The target is coproheme decarboxylase from Geobacillus kaustophilus.

Target sequence: MSEAAQTLDGWYCLHDFRTIDWSAWKTLPNEEREAAISEFLALVDQWETTESEKQGSHAVYTIVGQKADILFMILRPTLDELHEIETALNKTKLADYLLPAYSYVSVVELSNYLASGSEDPYQIPEVRRRLYPILPKTNYICFYPMDKRRQGNDNWYMLSMEQRRELMRAHGMTGRKYAGKVTQIITGSVGLDDFEWGVTLFSDDALQFKKLVYEMRFDEVSARFGEFGSFFVGTRLSVEKVPSFFHV

Starting minibinder sequence: RRRERIRRDLRAVRRLAEIIIRYPGGFNEFADFEEDSERVLKDGTEEQKRIARRLYREVEEAFR

All structures and binding effects here are computed predictions, not measurements.

Compared with the starting binder, our first reference, does a variant with asparagine in place of both Arg15 and Tyr23 and phenylalanine in place of Ala62 have improved binding?

Yes, predicted binding improves, and this becomes the reference. Asn15 trades a salt bridge with the target's Glu126 for a hydrogen bond. In the binder's loop, Asn23 keeps only the tyrosine's contact with target Leu110, while Phe62 in helix 3 lies against target Arg165 and Arg169. The ring's added surface may help, but no replacement is tested alone.

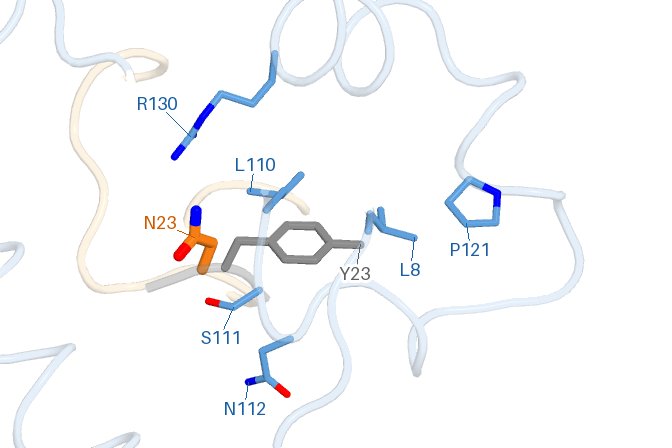
Asparagine in place of Tyr23 near target Leu110, Ser111 and Asn112, with the old side chain gray, the new one orange and target residues blue. These views use one predicted model apiece and draw its polar contacts as dashes; the text goes by what most predictions agree on, which may be fewer bonds.

Does the variant with alanine in place of Phe27 and tyrosine in place of both Asn28 and Phe30 show enhanced affinity over the reference?

No, predicted affinity is greatly diminished. In helix 2, Phe27 nestles among the target's Gly175, Tyr178, Val182, Gln184, Leu212 and Met216, a largely nonpolar pocket that alanine cannot fill. Tyr28 partly occupies it but loses the asparagine's hydrogen bond to the target's Gln184 backbone. These losses probably outweigh Tyr30's new hydrogen bond to target Arg176.

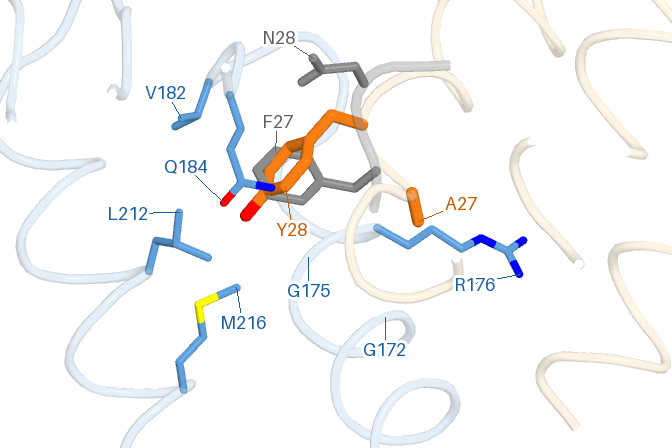
Alanine in place of Phe27 and tyrosine in place of Asn28, with target Val182, Gln184 and Leu212.

Is the variant with aspartate in place of Gly26 and alanine in place of Glu29 a stronger binder?

No, it is predicted to bind about as well, so the reference stays. The salt bridge to the target's Arg130 passes from Glu29 in helix 2 to Asp26 in the loop, plausibly an even trade.

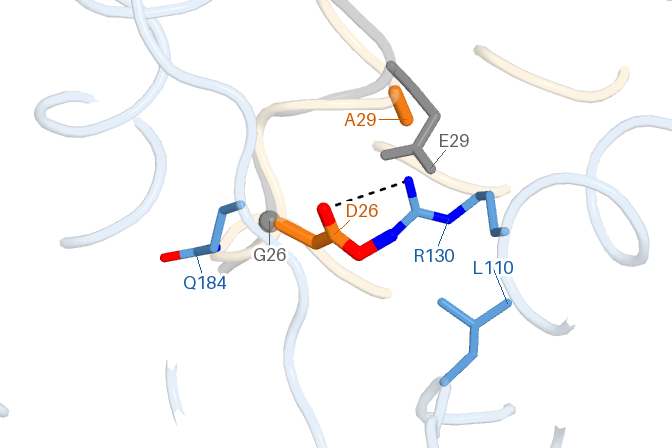
Aspartate in place of Gly26 and alanine in place of Glu29, with target Arg130.

Will histidine in place of Ala12, arginine in place of Ile19 and isoleucine in place of Phe30 let the binder engage the target more strongly?

No, far less strongly, by prediction. Ile19 in helix 1 rests against the target's Leu110, Tyr113, Glu126 and Val127, whereas arginine hydrogen-bonds to target Ser111 and Asn112. Lost nonpolar packing is a likely cost, especially as His12 gains a hydrogen bond to target Glu126 and Ile30 still meets target Arg176.

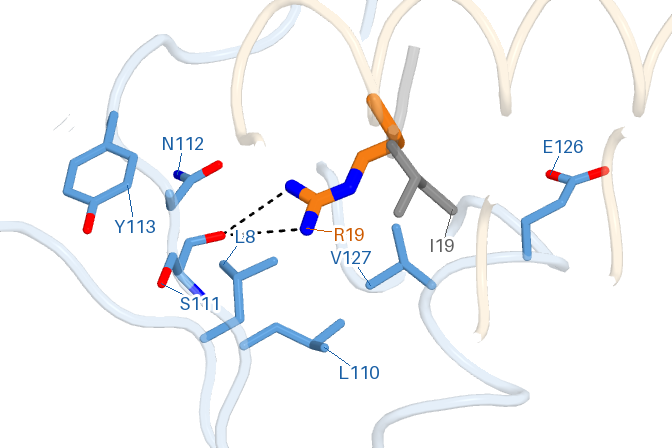
Arginine in place of Ile19, with target Leu110, Ser111, Asn112 and Val127.

Compared with the reference, is binding improved by alanine in place of Arg22, glutamine in place of Asn23 and arginine in place of Tyr56?

No, computed binding is on a par. Gln23 adds hydrogen bonds to the target's Ser111 backbone and Arg130, Ala22 lets go of target Ser116, and Arg56 makes no lasting contact. The binder's Glu34 also loses its salt bridge to target Arg176, so gains and losses may cancel.

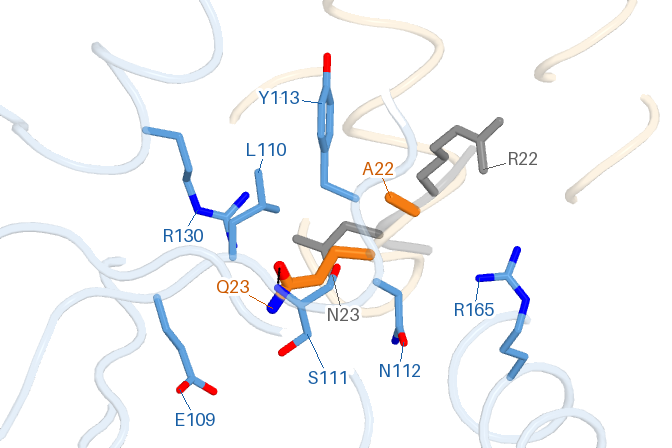
Alanine in place of Arg22 and glutamine in place of Asn23, with target Ser111, Tyr113 and Arg130.

Does the variant with alanine in place of Arg22, aspartate in place of Gly26 and tyrosine in place of Phe30 show enhanced affinity?

No, modelled affinity is comparable. Ala22 still meets the target's Tyr113, and Tyr30 lies against target Arg176 as phenylalanine does. Asp26 pairs with target Arg130, perhaps offsetting the packing that the binder's Ile19 and Asn23 lose.

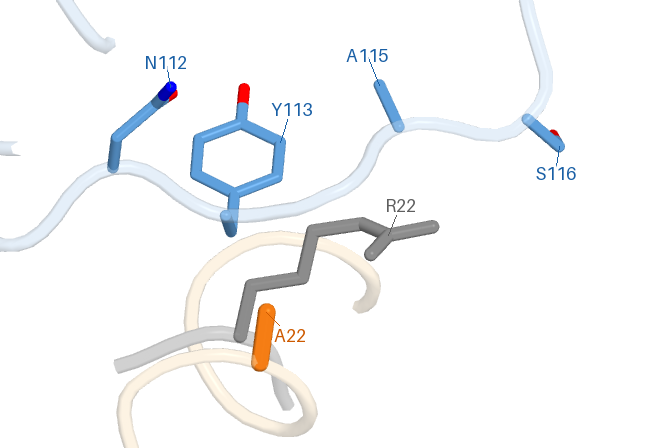
Alanine in place of Arg22, with target Tyr113 and Ser116.

Is the variant with asparagine in place of Arg22 and tyrosine in place of Phe30 a stronger binder?

Yes, it is predicted to be slightly stronger, and it becomes the reference. At the end of helix 1, Asn22 forms a backbone-to-backbone hydrogen bond with the target's Tyr113 and touches neighbouring Leu114. Tyr30 keeps contact with target Arg176 and extends to Ala179. Either small adjustment could account for the gain.

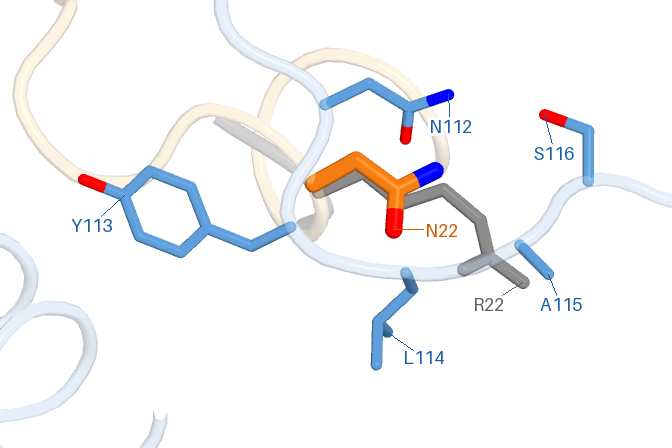
Asparagine in place of Arg22, with target Tyr113, Leu114 and Ser116.

Will arginine in place of Asn22, aspartate in place of Gly26 and alanine in place of Glu29 let the binder engage more strongly?

No, it is expected to engage about as strongly. Arg22 keeps the backbone bond to the target's Tyr113 and also reaches its Ala115 and Ser116, while the salt bridge to target Arg130 again changes hands. Against this, the binder's Ile21 and Phe63 lose contacts with target Arg165 and Arg169.

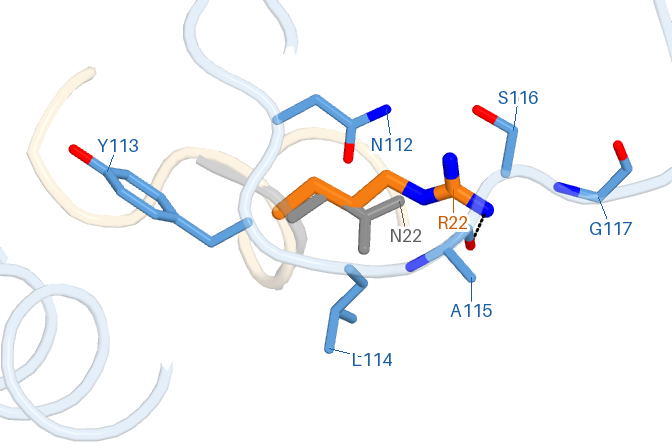
Arginine in place of Asn22, with target Tyr113, Ala115 and Ser116.

Compared with the reference, is binding improved by threonine in place of Glu18, arginine in place of Asn22 and aspartate in place of Tyr30?

No, predicted binding is on a par. Asp30 forms a salt bridge with the target's Arg176, and Thr18 in helix 1 meets target Tyr113. Arg22, however, loses the backbone bond to that tyrosine and only grazes the target, which may cancel the gains.

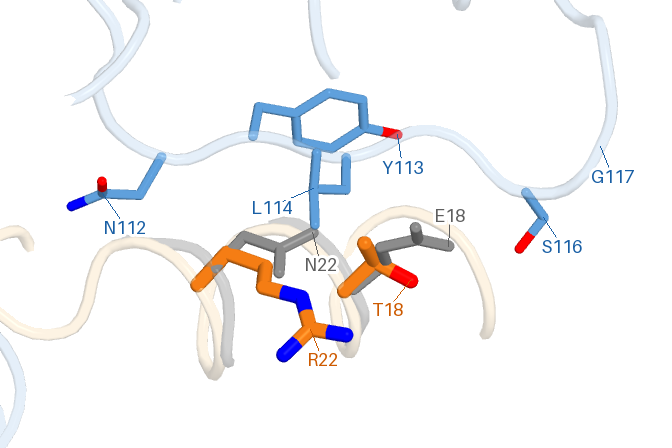
Arginine in place of Asn22 and threonine in place of Glu18, with target Tyr113 and Leu114.

Does the variant with aspartate in place of Ile21, asparagine in place of Pro24 and tryptophan in place of Tyr30 show enhanced affinity?

No, computed affinity is diminished. Asp21 and Trp30 keep their predecessors' contacts. Asn24 gains hydrogen bonds to the target's Arg165 and Gly172 but leaves target Tyr113, as does the binder's Asn22. Proline's rigidity may help shape the loop, though its contribution cannot be separated here.

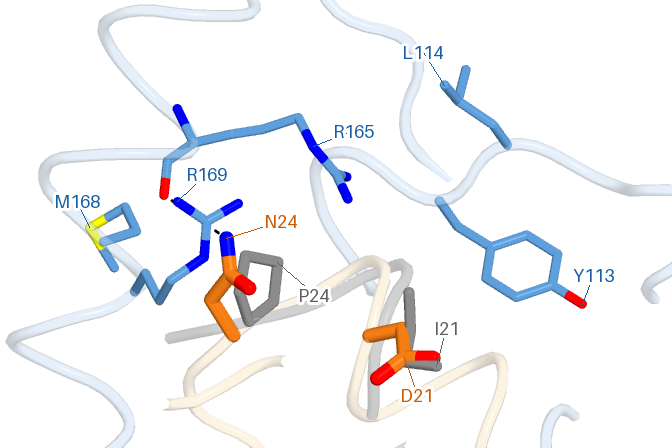
Asparagine in place of Pro24 and aspartate in place of Ile21, with target Tyr113, Arg165 and Met168.

Is the variant with alanine in place of Asn22, aspartate in place of Asn28 and glycine in place of Ala31 a stronger binder?

No, it is predicted to be weaker. Ala22 lacks the backbone bond to the target's Tyr113, and Gly31 scarcely reaches target Ala179, while Asp28 preserves the asparagine's contacts. Glycine is flexible and may also destabilize helix 2.

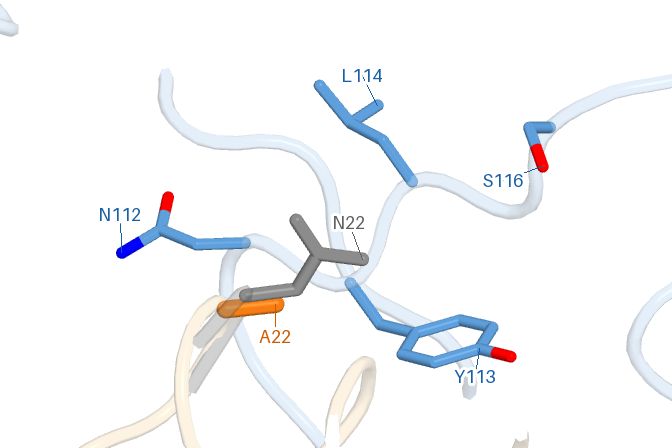
Alanine in place of Asn22, with target Tyr113 and Leu114.

Will tyrosine in place of Asn22, lysine in place of Asn23 and glutamate in place of Pro24 let the binder engage more strongly?

No, about as strongly in the model. Tyr22 retains the backbone bond to the target's Tyr113, and Lys23 stretches across target Leu8, Leu110, Asn112 and Val127. Glu24 stays against target Tyr113 and Met168, so proline is dispensable in this setting. Packing lost by the binder's Phe27, Asn28 and Phe63 may offset the additions.

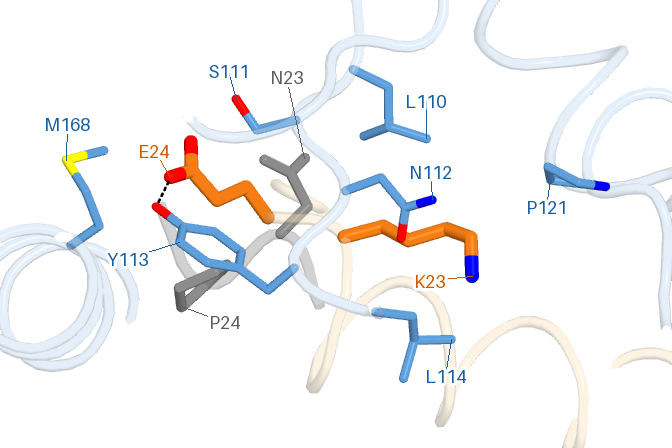
Glutamate in place of Pro24 and lysine in place of Asn23, with target Leu110, Tyr113 and Met168.

Compared with the reference, is binding improved by aspartate in place of Ile21, alanine in place of Asn22 and tryptophan in place of Phe63?

No, predicted binding declines. Asp21 gains a salt bridge to the target's Arg165, but Ala22 loses the backbone bond to target Tyr113. In helix 3, Phe63 contacts target Arg169, Gly172 and Met173, whereas tryptophan keeps only the methionine, suggesting that the larger ring fits less well.

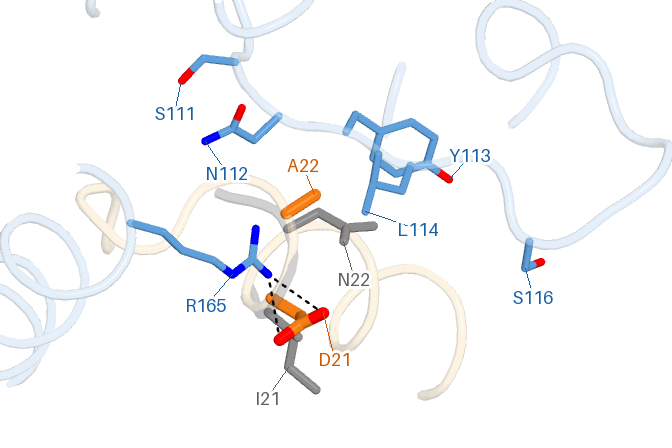
Alanine in place of Asn22 and aspartate in place of Ile21, with target Tyr113 and Arg165.

Does the variant with glutamate in place of Asp9 and arginine in place of both Asn15 and Asn22 show enhanced affinity?

No, modelled affinity is diminished. Position 9 makes no lasting contact either way, and Arg15 restores a salt bridge to the target's Glu126. Arg22 bonds to the backbone of target Leu114 instead of Tyr113, and the binder's Ile21 releases target Arg165. These contacts do not clearly explain the decline.

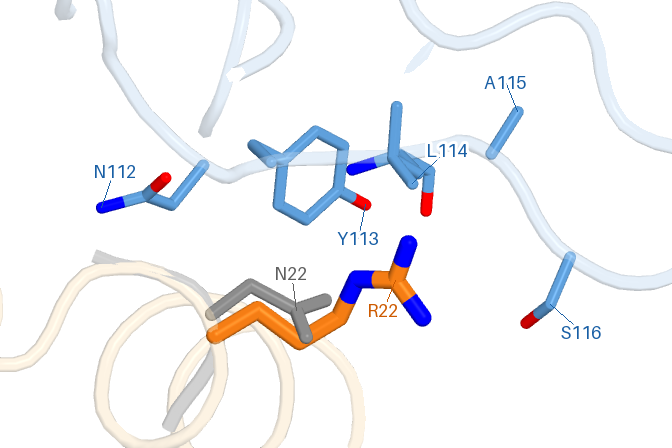
Arginine in place of Asn22, with target Tyr113 and Leu114.

Is the variant with aspartate in place of both Gly26 and Tyr30 and alanine in place of Glu29 a stronger binder?

Yes, slightly stronger by prediction, and it becomes the reference. Asp30 adds a salt bridge to the target's Arg176. Ala29 gives up the one to target Arg130, and this time Asp26 does not take it over. The new charge pairing may help, although Asp30 brings no net gain in its earlier combination.

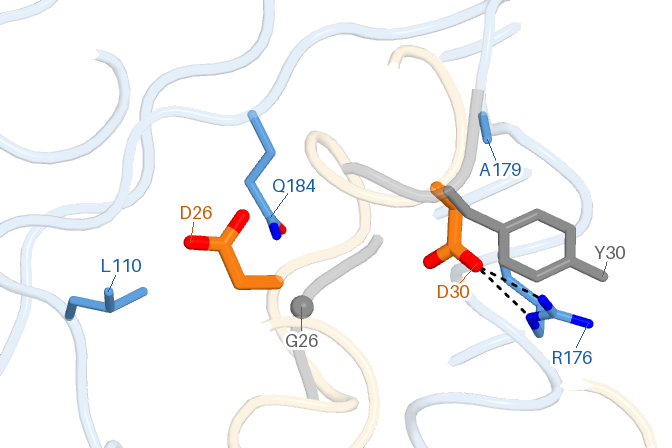
Aspartate in place of both Tyr30 and Gly26, with target Leu110, Arg176 and Gln184.

Will valine in place of Asn23 and glutamine in place of Asn28 let the binder engage more strongly?

No, it is expected to engage about as strongly. Val23 leaves the target's Leu110 and Ser111 for Tyr113. Gln28 exchanges a hydrogen bond to target Gln184 for bonds to Arg130 and Thr183 there. Both positions seem able to find alternative partners.

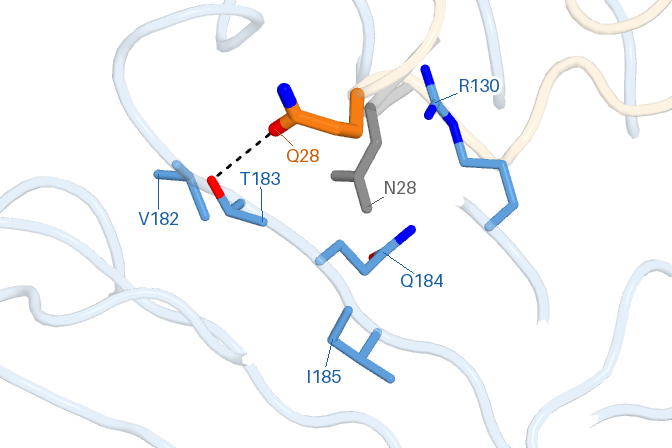
Glutamine in place of Asn28, with target Arg130, Thr183 and Gln184.

Compared with the reference, is binding improved by arginine in place of Ala12, lysine in place of Leu16 and tyrosine in place of Ala29?

No, computed binding declines. Lys16 and Tyr29 both contact the target's Glu126, but Arg12 brings a positive charge close to target Arg129, which loses its salt bridge with the binder's Asp32. Repulsion is a plausible cause.

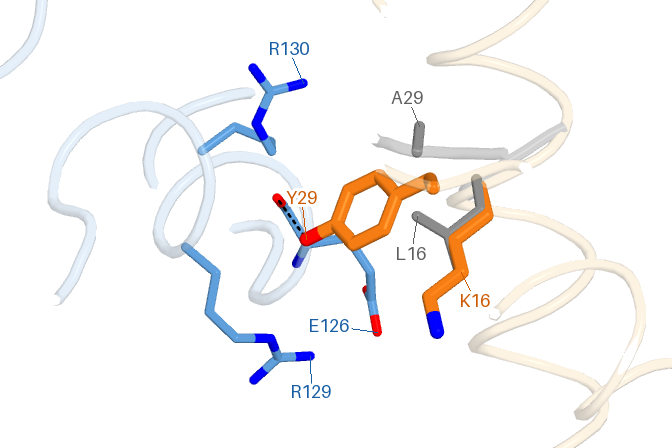
Tyrosine in place of Ala29 and lysine in place of Leu16, with target Glu126, Arg129 and Arg130.

Does the variant with alanine in place of Asn22, proline in place of Asp26 and tyrosine in place of Asp30 show enhanced affinity?

No, predicted affinity is diminished. Tyr30 forfeits the salt bridge to the target's Arg176, and Pro26 meets target Ile186. Ala22 shifts to target Leu114, while the binder's Glu18 and Ile19 lose their packing against target Tyr113. The lost charge pair or a reshaped loop could be responsible.

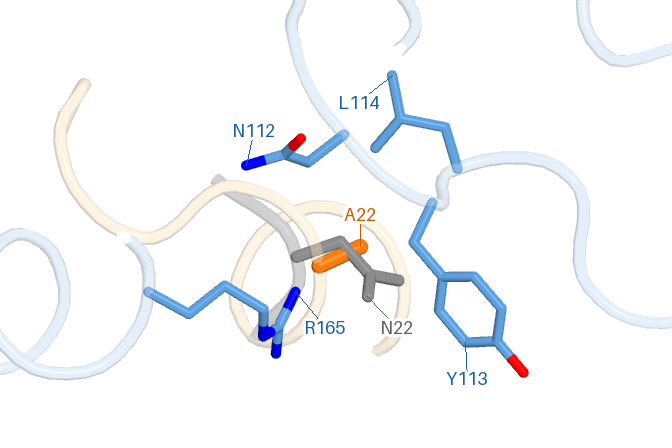
Alanine in place of Asn22, with target Tyr113, Leu114 and Arg165.

Is the variant with tyrosine in place of Glu18, threonine in place of Phe27 and aspartate in place of Phe62 a stronger binder?

No, it is predicted to be far weaker. Thr27 hydrogen-bonds to the target's backbone at Val182 and Gln184 but cannot fill the phenylalanine's pocket, and the binder's Asn28 loses hold of that glutamine. Tyr18's new hydrogen bonds around target Leu114 and Asp62's salt bridge to target Arg169 apparently cannot compensate.

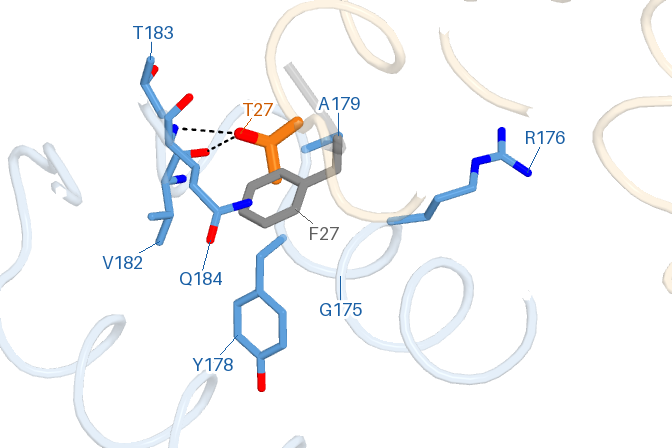
Threonine in place of Phe27, with target Tyr178, Val182 and Gln184.

Which design is best overall?

It is the last reference, predicted to bind far better than the start. It carries Asn15, Asn22, Asn23, Asp26, Ala29, Asp30 and Phe62.

Final sequence: RRRERIRRDLRAVRNLAEIIINNPGDFNADADFEEDSERVLKDGTEEQKRIARRLYREVEEFFR

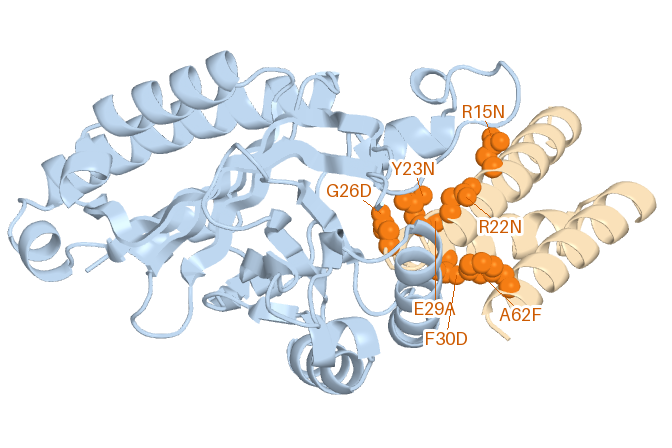
The final complex, with the target pale blue, the binder pale orange and side chains that differ from the start as orange spheres.

What does this target want from a binder?

The predictions favor nonpolar anchors: Phe27 in the pocket lined by the target's Tyr178, Val182 and Leu212, and Ile19 against target Tyr113 and Val127. Every large decline involves replacing one of these, though always alongside other changes. The best design also sets Phe62 and Phe63 against the target helix bearing Arg169 and Met173.

Around these anchors, the predictions favor acidic side chains facing target arginines, with Asp30 and Glu60 at Arg176 and Asp32 at Arg129. Asparagine suits binder positions 15 and 22, while 23 and 28 tolerate some variety. The predictions argue, tentatively, against positive charge at binder position 12, aspartate at 21, glycine at 31 and tryptophan at 63, and most strongly against trading an anchor's nonpolar packing for extra hydrogen bonds.